Designing a nanobody against a Pseudoalteromonas carrier domain

A surface that mixes hydrophobic side chains with carboxylates poses a chemical problem: a binder must cover the greasy parts without stripping water from charges it cannot pair. The target here, a carrier domain-containing protein from Pseudoalteromonas, presents such a mixture across its helices and loops.

Target sequence: MSLARNIENTIYQTLIEKHGEDITNTINKDESLITAGLLDSMDFITMLMNLENTFDIDIDFEDVDPVSFTAINGLVKLLSEQENA

Starting nanobody, 121 residues: QWQLVESGGGLVQAGGSLRLSCTASGFQDMKSRRGWYRQTAGNEREWVAFIFHPKLTLYADSVEGRFTISRDNAKNTVYLQMNSLKPEDTAVYYCAALELKRRQGSFTLYWGQGTPVTVSS

The predicted pose of the binder on its target:
């Protein structure tokens, strides 16, 4: 399974833990998780840190698009395209 | 070994402004996630703002549009500019830093001592 798919699955598990399995039927992967009310900002920061930890990613925030950064598709793209050691 | 020192709190009238500062010592990682929390008596600490990069900031809904977090990496200092203050903003404000513990699969949240802010009506 690709890194991008593994990251996405981990994001979905976070949302399921918070909202239950039915949330997966209503997700717009291009909408900000914060604007959609699925995560507050602290939930998002916590999830981001757990993703960085789980996948051993050191995020470079230079030139990050702040709008897409908090949506599933944008976050997966950011994390899967980082240089890893 | 981390030491976070807040300053800039005080008494201000509603509608006024304050600027909080948080200087870190013993920590050299300019990539650390820095933020602000606040606490009123009898309640849990409430998140206020986080900064990942000068152009990548997040705010609690209750302060968005009124508070601005910024960072001066040369001084290892994070600021919280608080404008249009309300009595509801009265709290002890804590500086925070997150350190990732990659080999342990966890993170640690470090705190300063707090700087009190009172907004009178």
């Amino acid at each position: 399974m690709s890194l991008a798919r593994n990251i996405e699955n981990t994001i979905y598990q976070t949302l399921i833990e918070k909202h239950g399995e039915d949330i997966t039927n209503t997700i717009n992967k291009d909408e900000s998780l914060i604007t959609a009310g699925l995560l507050d900002s602290m939930d998002f920061i916590t999830m981001l840190m757990n993703l960085e930890n789980t996948f051993d990613i050191d995020i470079d925030f230079e030139d990050v698009d702040p709008v897409s950064f908090t949506a599933i598709n944008g976050l997966v793209k950011l994390l899967s395209e980082q240089e890893n050691a | 070994q981390w030491q976070l020192v807040e300053s800039g709190g005080g008494l201000v009238q509603a509608g006024g402004s304050l600027r909080l500062s948080c200087t870190a010592s013993g920590f050299q990682d300019m990539k650390s996630r820095r933020g602000w929390y606040r606490q009123t008596a009898g309640n849990e600490r409430e998140w206020v703002a986080f900064i990942f990069h000068p152009k990548l900031t997040l705010y609690a809904d209750s302060v968005e549009g009124r508070f601005t977090i910024s960072r001066d990496n040369a001084k290892n200092t994070v600021y919280l500019q608080m404008n249009s203050l309300k009595p509801e903003d009265t709290a002890v404000y804590y500086c925070a830093a997150l350190e990732l513990k990659r080999r342990q699969g966890s993170f640690t949240l470090y705190w300063g001592q707090g700087t009190p802010v009172t907004v009178s009506s």

All structures and binding changes described here are computational predictions rather than observations. Residues are numbered sequentially along each chain, not by an antibody scheme. Each design is made from and compared with the current lead, initially the starting nanobody.

The first design carries L98Y in CDR3. The starting nanobody cannot be placed reliably on the target, so its contacts are unknown. Predicted binding is judged equivalent to that of the current lead, which stays. The tyrosine rests against target M49 and hydrogen bonds to its backbone, but these contacts bring no evident gain.

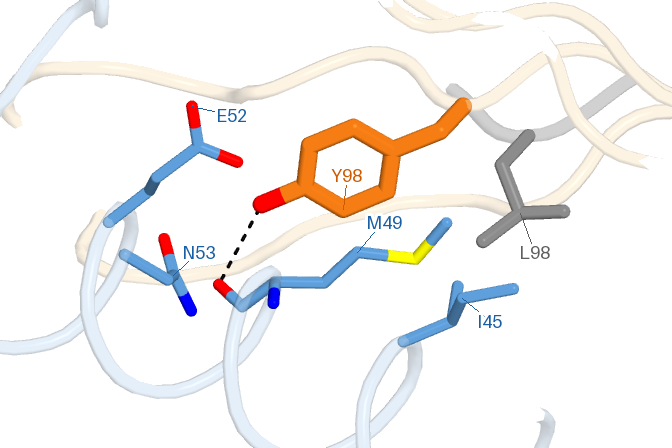
L98Y near target I45, M49, E52 and N53, with the old side chain gray, the new one orange and target residues blue. These views use one predicted model apiece and draw its polar contacts as dashes; the discussion ignores those that don't recur across predictions.

The next design combines R33K+R102L, in CDR1 and CDR3, where neither arginine has known partners. With both in place, predicted binding is weaker, and the pair is discarded. The pose remains uncertain, and neither replacement can be singled out.

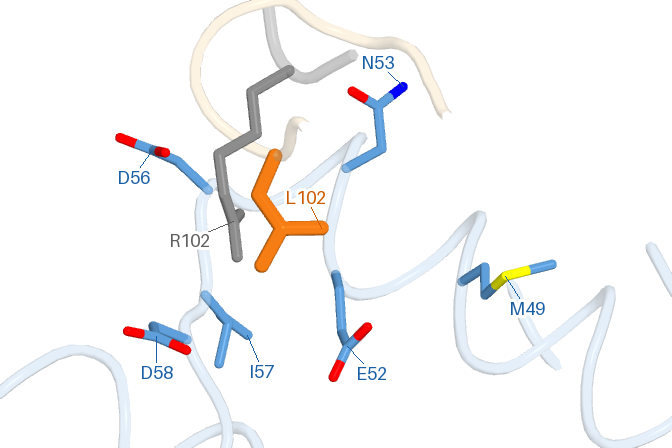
R102L near target M49, E52, N53, D56, I57 and D58.

F52L exchanges a CDR2 ring, also without assigned contacts, for a smaller branched side chain. The replacement is predicted to be neutral for binding and is not kept. No dependable pose is available to explain this.

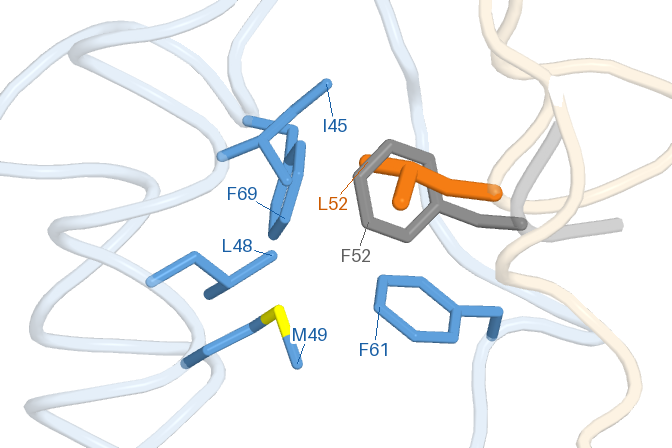
F52L near target I45, L48, M49, F61 and F69.

L56D puts a carboxylate in place of a CDR2 leucine whose partners are likewise unknown. This variant is expected to bind worse and is dropped. Its placement is too uncertain to supply a reason.

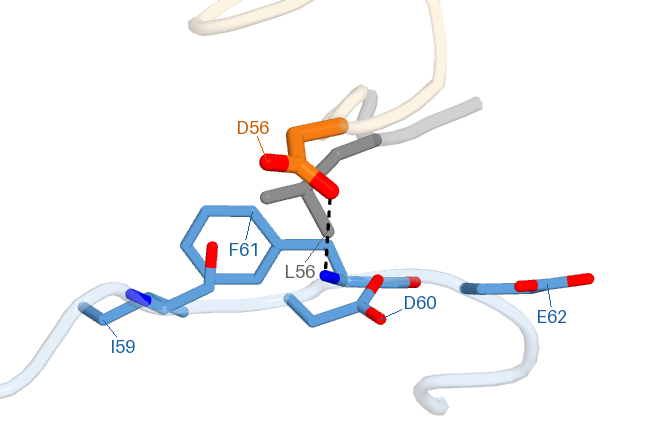
L56D near target I59, D60, F61 and E62, with the old binder superimposed on the new pose.

R33Y replaces the CDR1 arginine, still without defined contacts, with tyrosine. Computed binding is tighter, and this design becomes the current lead. The ring lies against target I45, L48, M49, E52 and F61, and the residue hydrogen bonds to E52. Tyrosine probably suits this spot because it can cover a hydrophobic patch while offering a hydroxyl to the acid at its edge.

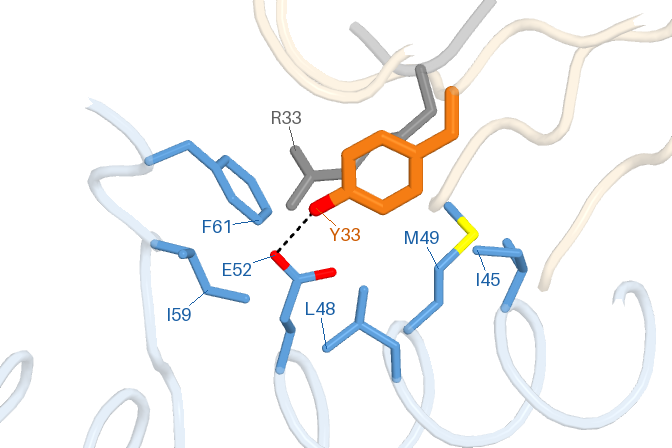
R33Y near target I45, L48, M49, E52, I59 and F61.

S106I changes a CDR3 serine that has no persistent contact with the target. Modelled binding is judged equivalent, and serine stays. Isoleucine finds no steady partner either, so its added hydrophobic surface apparently goes unused.

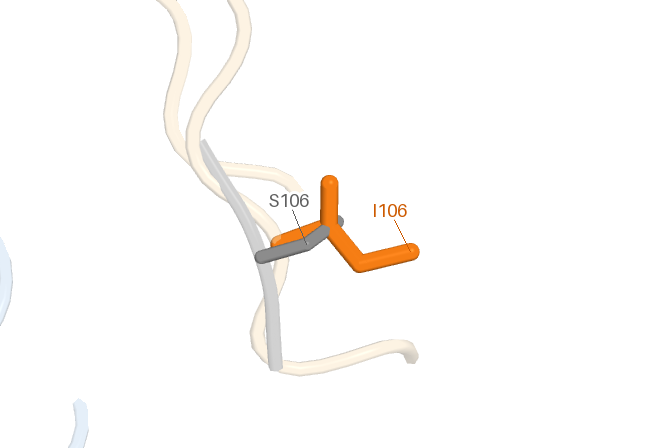
S106I, with no target residue close enough to be drawn.

H53L replaces a CDR2 histidine that leans on target F61. With leucine in place, predicted binding is weaker than for the current lead, so histidine is retained. The pose becomes unreliable. A flat, polar ring may fit here better than an aliphatic group, though no new contacts are available to confirm it.

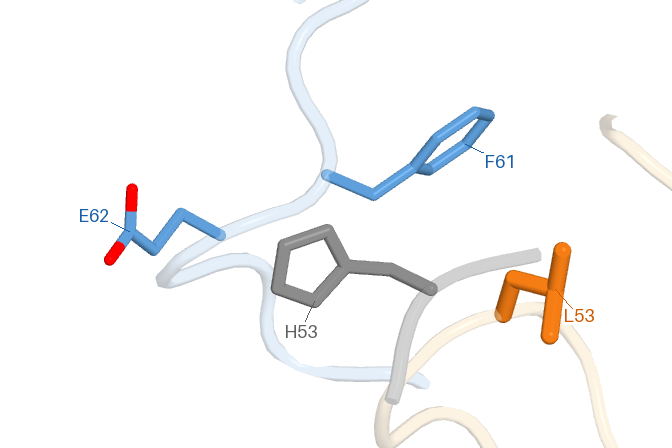
H53L near target F61 and E62.

Y33E substitutes an acid for the CDR1 tyrosine that touches target I45, L48, M49, E52 and F61. The replacement is predicted to be strongly unfavorable and is rejected. No clear pose survives. Glutamate would plausibly both uncover the hydrophobic patch and repel target E52.

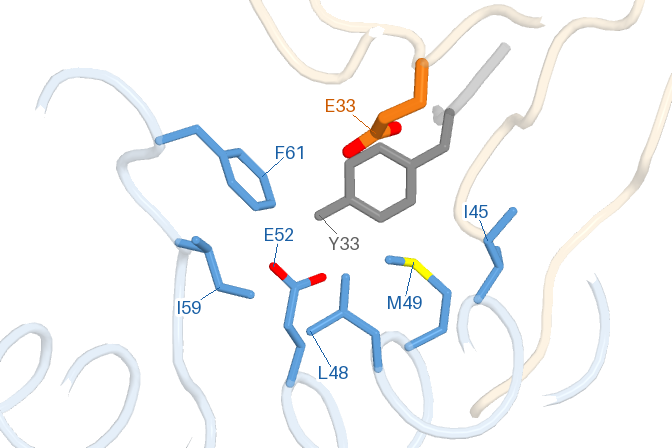
Y33E near target I45, L48, M49, E52, I59 and F61.

L100G removes a CDR3 side chain that rests on target N53. The prediction is no gain and no loss, and leucine stays. Glycine only grazes target M49, and binder R102 loses its hydrogen bonds to the backbone of target E52 and I57. The contacts do not explain why these losses are tolerated.

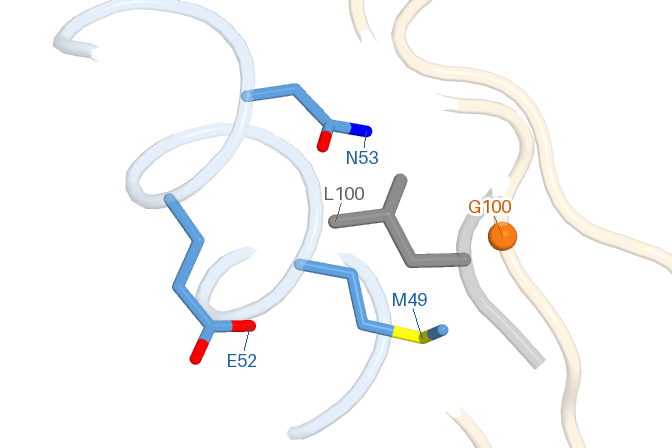
L100G near target M49, E52 and N53.

L98Y+G105R alters two CDR3 residues: a leucine against target I45 and M49, and a glycine that just brushes target N53. Computed binding is tighter, and both replacements join R33Y in the current lead. Y98 keeps the leucine's partners and adds target M42, while R105 hydrogen bonds to the backbone of target N53. Binder L100 gives up its contact with that asparagine. Broader methionine coverage and the new bond may both help. L98Y alone is neutral in the starting background, but that background lacks Y33, so the credit cannot be divided.

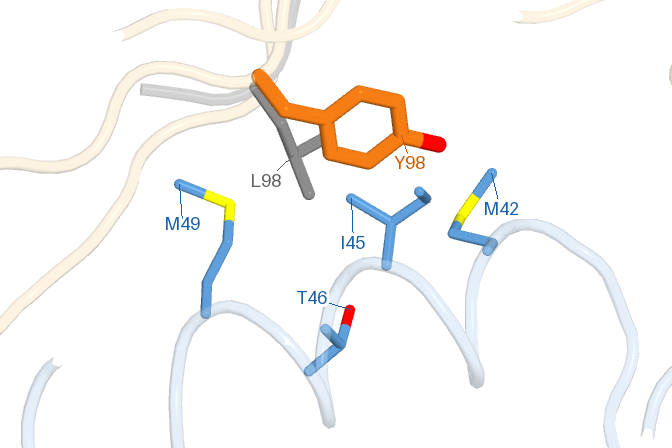
L98Y near target M42, I45, T46 and M49.

F107H changes a CDR3 phenylalanine that contacts target T46, M49 and N50. Predicted binding is judged better than that of the current lead, and the replacement is carried forward. Histidine stays against M49 and forms a hydrogen bond to N50. A smaller ring with polar nitrogens probably matches this partly polar stretch of helix better.

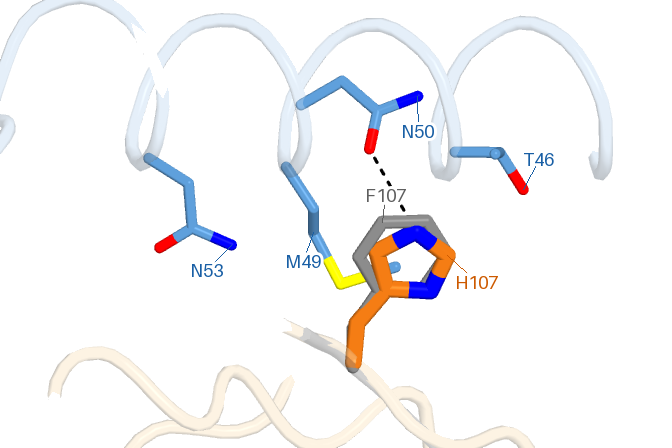
F107H near target T46, M49, N50 and N53.

L100R introduces a positive charge at the CDR3 leucine, which now lies against target M49 and E52. With arginine in place, predicted binding is weaker, and the design is set aside. Arginine keeps both contacts, forms salt bridges with target D56 and D58, and hydrogen bonds to target N53 and the backbone of E52 and I57. Binder R102 also gains a salt bridge to target D56 but loses its bond to the I57 backbone. Meanwhile, binder K31 loses its salt bridge to target E52, and binder Y98 leaves target M42. These disruptions, with the cost of desolvating charges, may outweigh the new bonds.

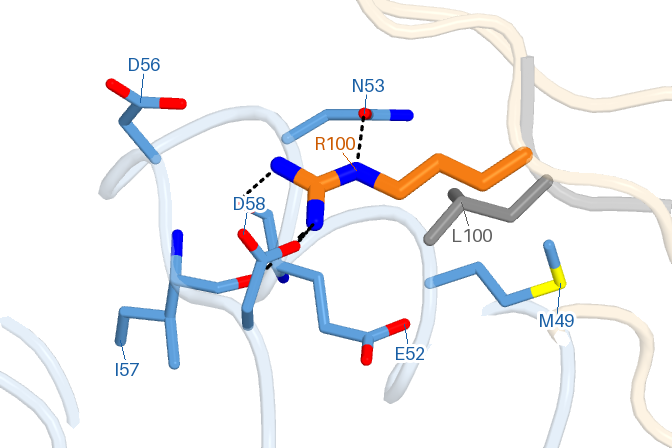
L100R near target M49, E52, N53, D56, I57 and D58.

F52L returns in a background where the CDR2 phenylalanine contacts target I45, L48, F61 and F69. It is predicted to be strongly unfavorable and is rejected. Leucine reaches only the two target phenylalanines. Elsewhere, binder Y33 loses its packing against target E52, binder H53 its hydrogen bond to target E62, and binder Y98 its contact with target M42. The larger ring likely helps seat its neighbors. The same replacement may be neutral in the starting nanobody because there is no settled interface to disturb.

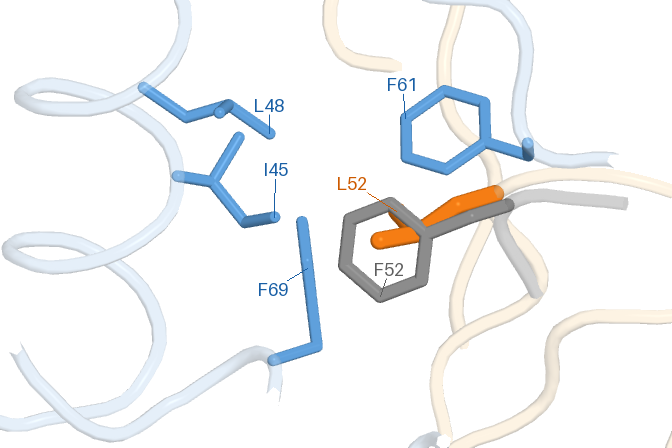
F52L near target I45, L48, F61 and F69.

Y33G+T57F removes the CDR1 ring that covers the hydrophobic patch and bonds to target E52, and enlarges a CDR2 threonine that scarcely reaches target P66. The variant is expected to bind far worse and is dropped. It cannot be placed with confidence. Loss of the tyrosine is a likely cause, given Y33E, but the effect of T57F is not isolated.

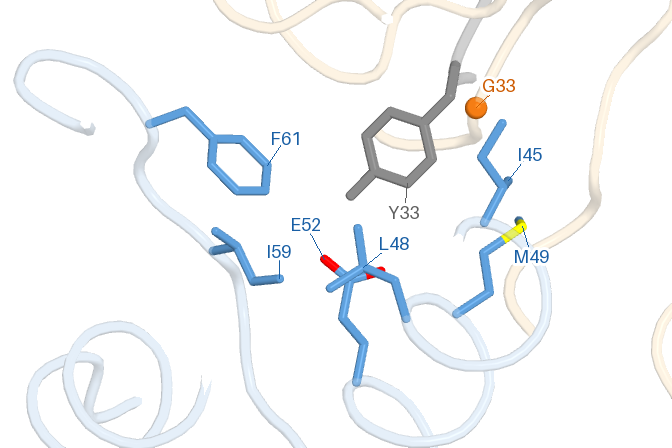
Y33G near target I45, L48, M49, E52, I59 and F61.

R102N shortens and neutralizes a CDR3 residue that hydrogen bonds to the backbone of target I57. Computed binding is much weaker, so arginine stays. Asparagine makes only glancing contact with target N53. Binder L100 also leaves target E52, and the backbone of binder S106 loses its bond to target N53. Arginine's reach may help anchor this part of CDR3 in the current lead.

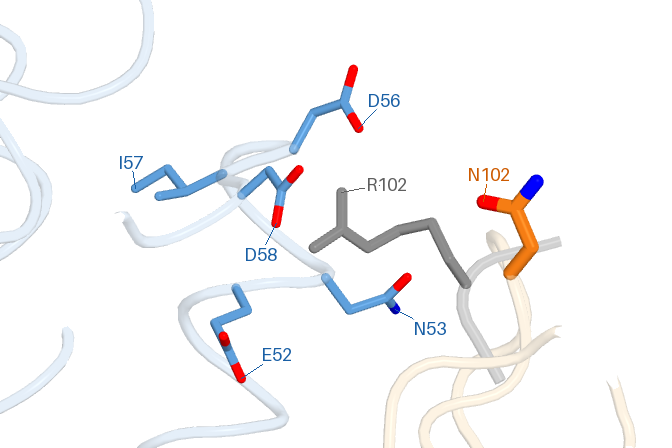
R102N near target E52, N53, D56, I57 and D58.

L100Y+S106I replaces the CDR3 leucine against target M49 and E52, and the serine whose backbone now bonds to target N53. Predicted binding is judged far worse, and neither replacement is kept. Tyrosine touches and hydrogen bonds to N53 instead of the leucine's partners, while isoleucine has no lasting contact. Binder R102 gains a salt bridge and a backbone hydrogen bond with target D56, but binder Y33 loses packing against target E52 and binder H107 loses its bond to target N50. The added bulk may shift the loop, although either replacement could be responsible.

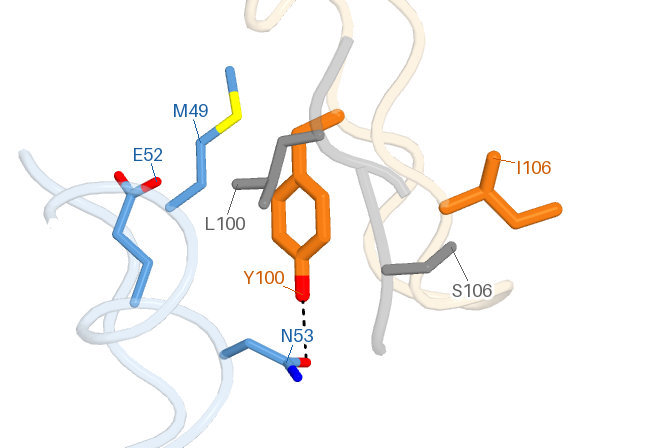
L100Y+S106I near target M49, E52 and N53.

The best design overall is R33Y+L98Y+G105R+F107H. It is predicted to bind far better than the starting nanobody, with moderate confidence in the modelled interface.

Final sequence: QWQLVESGGGLVQAGGSLRLSCTASGFQDMKSYRGWYRQTAGNEREWVAFIFHPKLTLYADSVEGRFTISRDNAKNTVYLQMNSLKPEDTAVYYCAAYELKRRQRSHTLYWGQGTPVTVSS

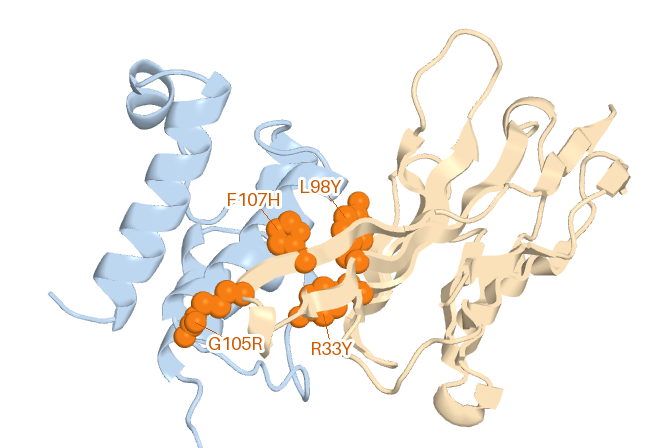
The final complex, with the target pale blue, the binder pale orange and side chains that differ from the start shown as orange spheres.

The predictions favor an aromatic center, with binder Y33 and F52 covering the target patch of I45, L48, M49, F61 and F69, and the tyrosine also bonding to target E52. Binder L56 extends the hydrophobic cover toward target V64 and P66, while binder Y37, Y98, L109 and W111 gather around target M42.

At the rim, they favor side chains that can make polar bonds: binder H53 for target E62, binder H107 for target N50, binder K31 for target E52 and D58, and a long arginine at binder position 102 for the target backbone. Binder R105 is supported only together with Y98. Leucine suffices at position 100, where glycine is tolerated in an earlier lead. The changes to avoid are an acid at binder position 33 or 56, loss of the ring at 33, 52 or 53, a short side chain at 102, and larger residues at 100 that gain contacts at their neighbors' expense.